# Tuning a minibinder against archaeal NusA

The target is the probable transcription termination protein NusA from Candidatus Hadarchaeia.

Target sequence: MTIKFTAEEMRYIASFEGLTGARVRDCIINDFGGSVTFVVDKGEFGMAVGRGGDKVRRARRVIGRGIEIVEYSDDPVEFVKNALLPARVQSAKIVEKGGKKIAVVTVELQDKGLAVGRGGKKIQMAKKLAERHHGISDIILT

Starting minibinder, 78 residues: MDEFERIYREERPEPEGASDDQVRRLFRLFYREFRDDGEDPDEARAEAFYQVFLFLVGEGVDRDAAIEAIRRLVRHFR

Folding the sequences together gives this model.
């Protein structure tokens, strides 16, 4: 699947890569939350965040939006866990039903709020990223 | 922000970790910042938890340890 970026997304990608040095694989602007989510190359999460998170704070100031960072992984289970950080995932697996891939993710009840996010924003973004990068049609929290 | 680094270094000069007290102080600073930006209390809380997580990872805290620190932080405020 080829990801195409709008002019605004391209501008944010350029700013973020310039500030952090990390290579961005995807950029999604959350129309409802005022935040932007960057998917960075595997191994580049620390570079994107910077010492003490200083690069993320600078990016937030320059871009004017809250910044979320998800580390890319070729392993769909690992990628889904990364998209839900800092929620603690107890276990995750990919099941196939009707030709569709579904991620079944187990979190403790007390952690579900963190995994779902206010208004479902966290889990909705995780579902979108899982579909775009791994063809996962849905994420089910158990 | 320099204030976040000052808190972390003044109370724990070693780079390997953060006490729960440092984590709670970082949370309060992030929370106040988001509230000052106009976010409602629940949204500001969620964003602050995330920013504390990123701060800890950026200081070199092991990812699993940072996750557990956030879990303890969440329980403290609930």

The site on NusA combines hydrophobic patches (Phe45, Val49, Val56, Leu85 and Pro86), a glycine-rich loop around Gly52, and positive charges including Arg57, Arg60, Arg88 and Arg118. The binder meets it mainly with helices 3 and 4. Every structure and outcome here is a computed prediction, and none comes from measurement. Each trial makes one mutation in the running best and is compared with it.

## Trial 1: A46E

Ala46, in binder helix 3, makes no consistent contact with the target. Replacing it with glutamate is expected to enhance affinity greatly, and A46E enters the running best. Glu46 lies against target Gly117 and Arg118 and forms a hydrogen bond with the Arg118 backbone. The longer side chain probably spans a gap that alanine leaves open.

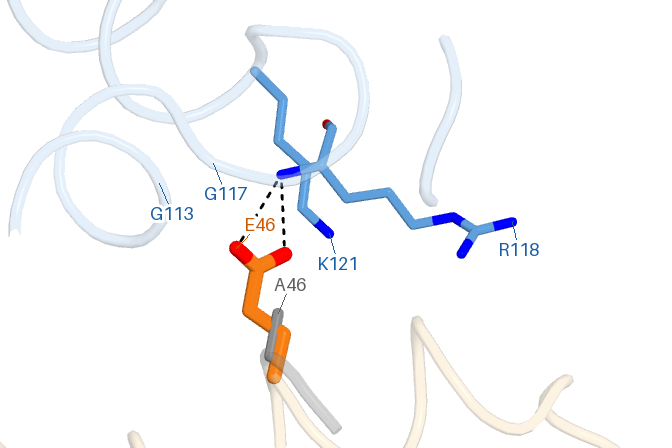
A46E, with the old side chain in gray, the new one in orange, and target Gly113, Gly117, Arg118 and Lys121 in blue. Each close-up shows one of several predicted models, with close polar atoms joined by dashes; the text goes by what most predictions agree on, which may be fewer bonds.

## Trial 2: D42E

Binder Asp42, also in helix 3, rests against target Arg118. Lengthening it to glutamate is predicted to be harmless, but brings no gain and is not kept. Glu42 makes the same contact, suggesting that either acid reaches far enough.

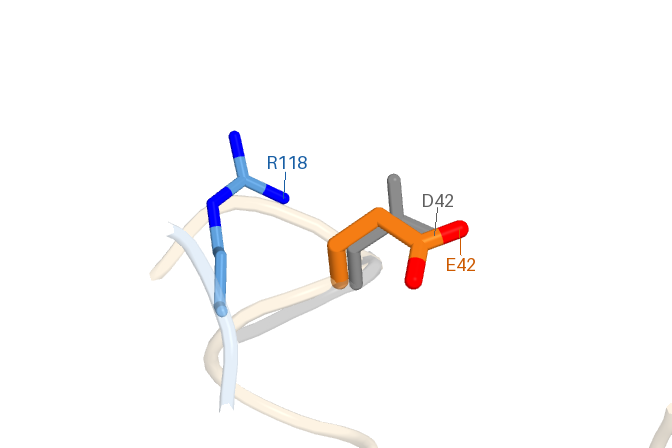
D42E beside target Arg118.

## Trial 3: F34L

Phe34 in binder helix 2 lies against target Arg60. With leucine here, expected affinity is about the same, and the running best stands. Leu34 only grazes the arginine, so the ring's contact seems to contribute little.

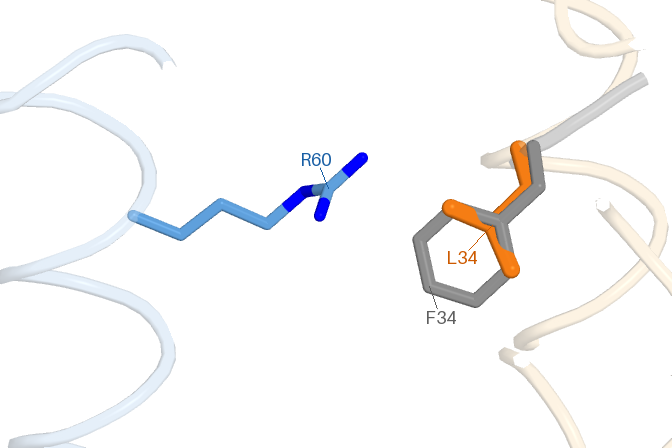
F34L beside target Arg60.

## Trial 4: E43D

Glu43 in binder helix 3 touches target Arg118 and forms salt bridges with it and Lys121. Shortening it to aspartate is predicted to be neutral and is not adopted. Asp43 preserves these interactions, which may be why length matters little.

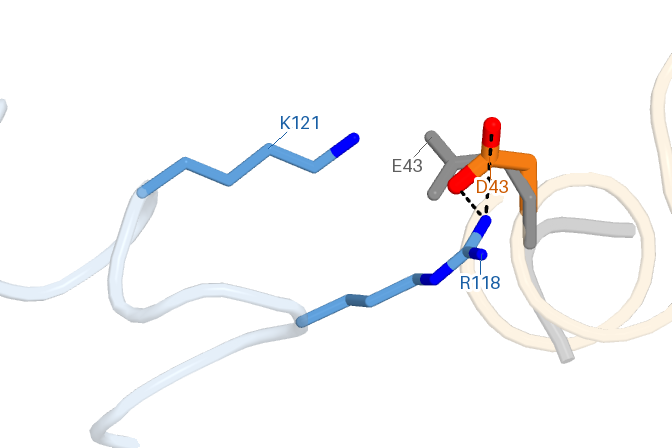
E43D with target Arg118 and Lys121.

## Trial 5: E46F

Phenylalanine replaces binder Glu46, which contacts target Gly117 and Arg118 and bonds to the latter's backbone. The variant is expected to bind about equally well, so Glu46 stays.

Phe46 loses the hydrogen bond but covers target Gly113, Leu114, Gly117 and Arg118, while binder Phe49 gains contact with Leu114. Broader packing may offset the lost bond. Since two such different residues both outperform alanine in the predictions, reaching this surface seems more important than charge.

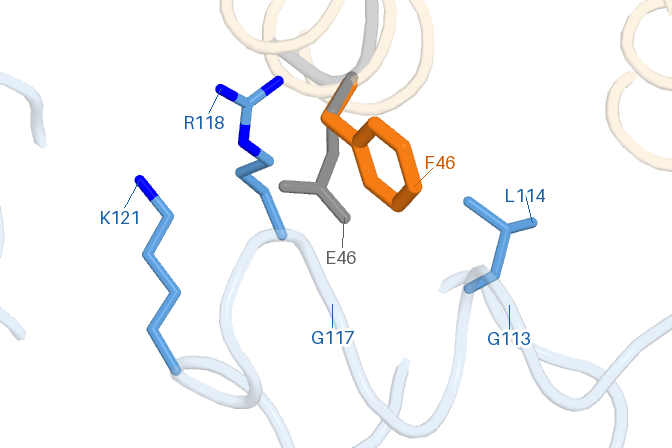
E46F with target Gly113, Leu114, Gly117, Arg118 and Lys121.

## Trial 6: E68R

Glu68 in binder helix 4 forms a salt bridge with target Arg88. Switching it to arginine is expected to reduce affinity sharply, and the mutation is discarded. Arg68 finds no lasting partner. The reversal removes an attraction and probably adds repulsion where target Arg88 and binder Arg71 already sit close together.

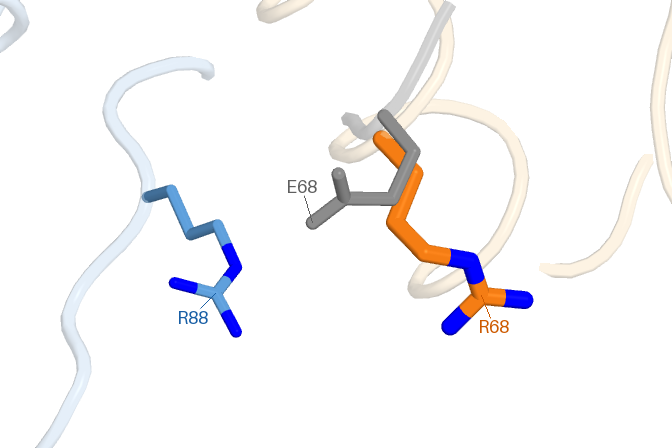
E68R beside target Arg88.

## Trial 7: E39D

Glu39, in the loop between binder helices 2 and 3, pairs with target Arg60. Aspartate here is predicted to be harmless, and the running best is unchanged. Asp39 no longer holds the salt bridge. Binder Asp37 and Glu47 can also pair with Arg60, perhaps making this interaction redundant.

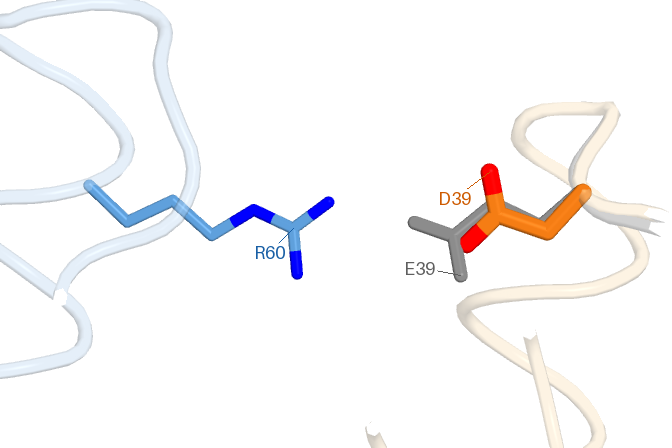
E39D beside target Arg60.

## Trial 8: E59A

Glu59 in binder helix 3 touches target Gly52 and forms a hydrogen bond with its backbone. The alanine variant is expected to be a stronger binder and becomes the running best.

Ala59 hardly reaches Gly52, but binder Tyr8 now settles against that glycine. Trimming the glutamate may make room for the ring, or spare the cost of stripping water from a charged group. A hydrogen bond does not always repay that cost.

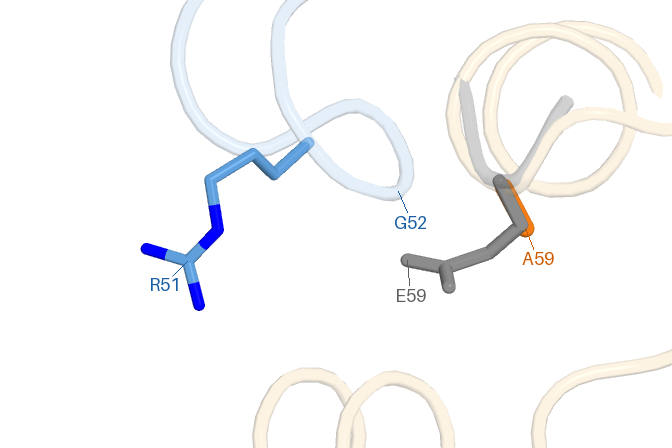
E59A with target Arg51 and Gly52.

## Trial 9: Y8K

Tyr8 in binder helix 1 lies along target Arg51 and Gly52. Mutation to lysine is predicted to be harmful, so tyrosine remains.

Lys8 still touches both residues, adds a hydrogen bond to the Arg51 backbone and pairs with target Asp54. However, it also approaches target Arg57. Repulsion there, or loss of the flat aromatic surface, may outweigh the new polar contacts.

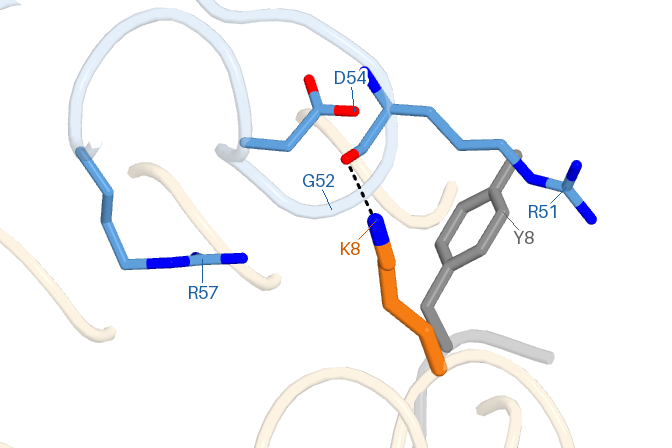
Y8K with target Arg51, Gly52, Asp54 and Arg57.

## Trial 10: F55V

Phe55 in binder helix 3 sits against target Gly52. Substituting valine is expected to reduce affinity, and the change is dropped.

Val55 only brushes Gly52 and Gly53. Binder Tyr8 trades its packing against target Arg51 and Gly52 for a hydrogen bond to the Gly52 backbone and contact with Arg57. Binder Glu5 gains a salt bridge to that arginine, while binder Arg63 loses its hydrogen bond to target Asn82. The Phe55 ring probably both covers the loop and helps position Tyr8.

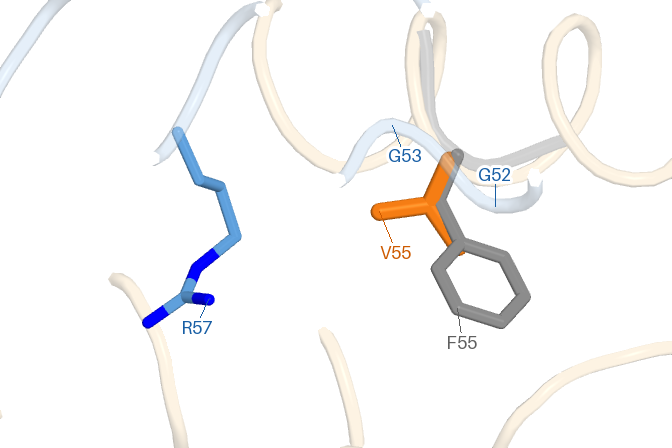
F55V with target Gly52, Gly53 and Arg57.

## Trial 11: G58L

Gly58 in binder helix 3 shares a backbone-to-backbone hydrogen bond with target Gly52. The leucine variant is expected to be a much weaker binder and is rejected. It cannot be placed reliably on the target, so there are no new contacts to interpret. A plausible inference is that the backbones approach too closely to admit a bulky side chain.

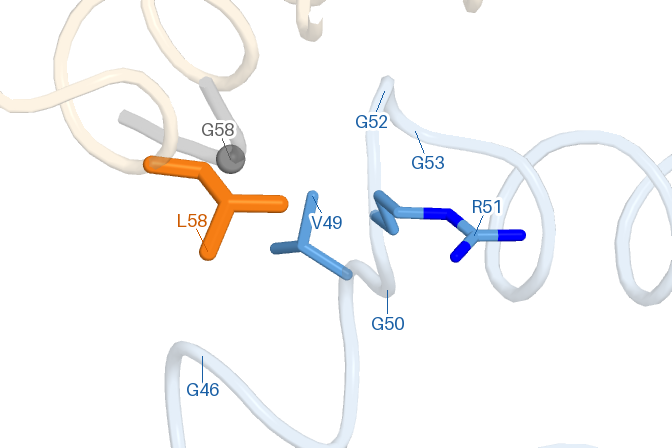
G58L with target Gly46, Val49, Gly50, Arg51, Gly52 and Gly53.

## Trial 12: V57S

Val57 in binder helix 3 contacts target Phe45. Serine is predicted to be harmless here, though it is not carried forward. Ser57 scarcely meets the ring, and binder Arg63 loses its hydrogen bond to target Asn82. Neither interaction appears essential.

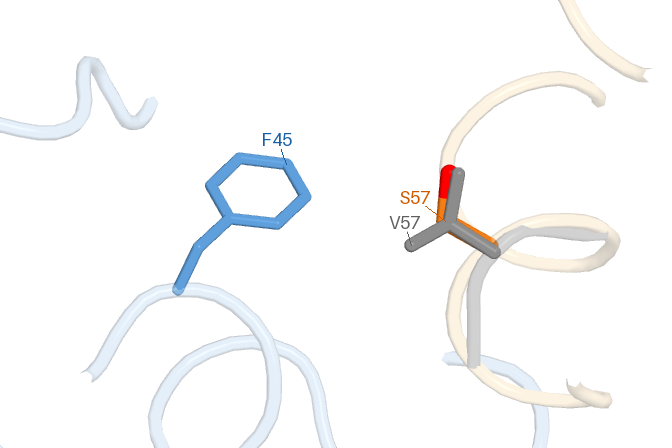
V57S beside target Phe45.

## Trial 13: Q51W

Gln51 in binder helix 3 makes only glancing contact with target Val56, Arg57 and Ile67. Tryptophan leaves expected affinity about where it was, so glutamine stays. Trp51 presses against target Val56, Arg57 and Arg60, and binder Asp2 gains a salt bridge to Arg57. The contacts do not explain why no benefit follows.

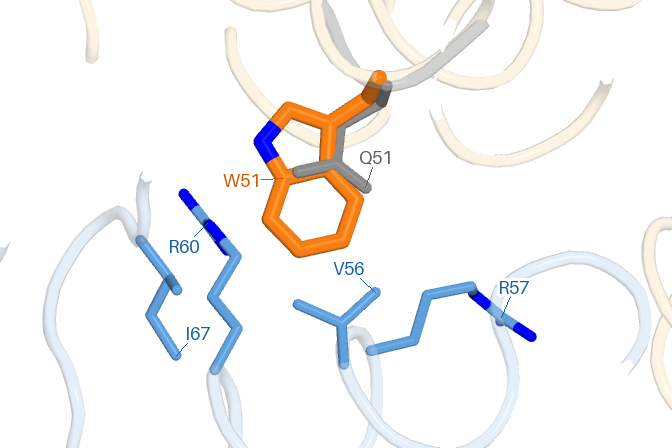
Q51W with target Val56, Arg57, Arg60 and Ile67.

## Trial 14: R75Q

Arg75 in binder helix 4 forms a hydrogen bond with target Gln110. Changing it to glutamine is predicted to be neutral, and the running best keeps arginine. Gln75 retains only a faint contact. Water may readily replace the lost bond.

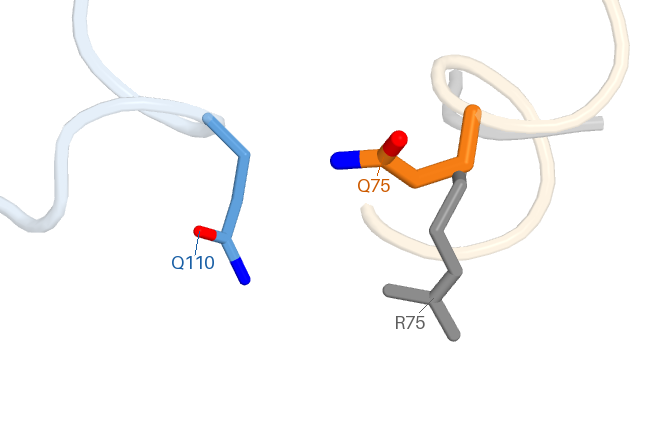
R75Q beside target Gln110.

## Trial 15: F53I

Phe53 in binder helix 3 covers target Leu85 and Pro86. Isoleucine in its place is predicted to be very harmful and is not kept.

Ile53 touches only Pro86. Other packing disappears too: binder Glu46, Tyr50 and Ile67 lose target Gly117, Pro86 and Leu85, respectively. New salt bridges from binder Asp42 and Glu43, and contact between binder Leu54 and target Phe45, do not compensate. The smaller, branched side chain probably changes how helices 3 and 4 sit, so hydrophobicity alone seems insufficient.

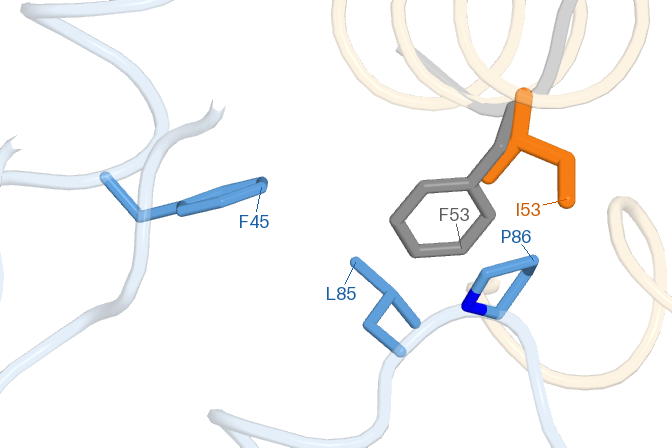
F53I with target Phe45, Leu85 and Pro86.

## Trial 16: F34L

Binder Phe34, still against target Arg60, is again changed to leucine, now with E59A present. The mutation is once more predicted to be harmless and is not adopted. Leu34 makes only slight contact with Arg60, and binder Asp42 gains a salt bridge to target Arg118. Agreement across both backgrounds suggests that this ring is dispensable.

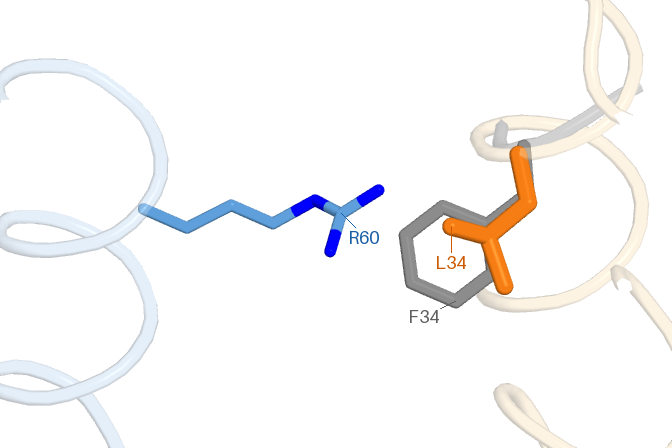
F34L shown with target Arg60.

## What NusA wants from a binder

The best design carries A46E and E59A. Its interface is modelled with confidence, and it is expected to be a much stronger binder than the starting design.

Final sequence: MDEFERIYREERPEPEGASDDQVRRLFRLFYREFRDDGEDPDEAREEAFYQVFLFLVGAGVDRDAAIEAIRRLVRHFR

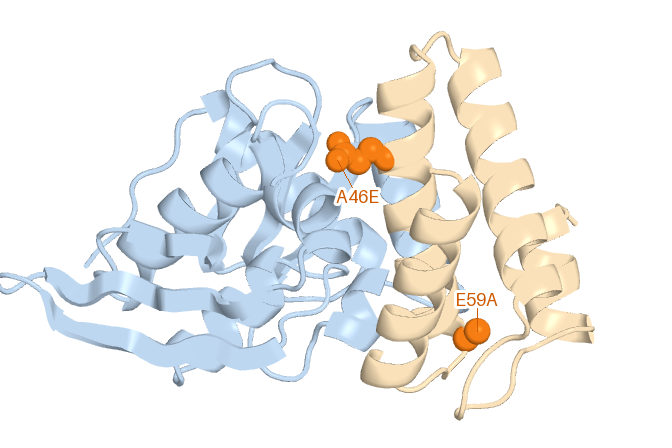
The final complex, with the target in pale blue, the binder in pale orange, and the A46E and E59A side chains as orange spheres.

The predictions favor an interface carried by binder helix 3. Position 46 needs a side chain that reaches target Gly117 and Arg118, with glutamate and phenylalanine serving about equally. Position 53 favors an aromatic ring over target Leu85 and Pro86. At the target's Gly52 loop, the preferred combination is the binder's small Gly58 and Ala59 together with its aromatic Tyr8 and Phe55. On helix 4, an acid at position 68 complements target Arg88.

The predictions argue against bulk at binder position 58, smaller branched residues at 53 and 55, and positive charge at 8 and 68. Positions 34, 39, 42, 43, 51, 57 and 75 tolerate the mutations tried without benefit. Overall, predicted affinity seems to depend more on close fit and suitable charge at a few positions than on accumulating contacts.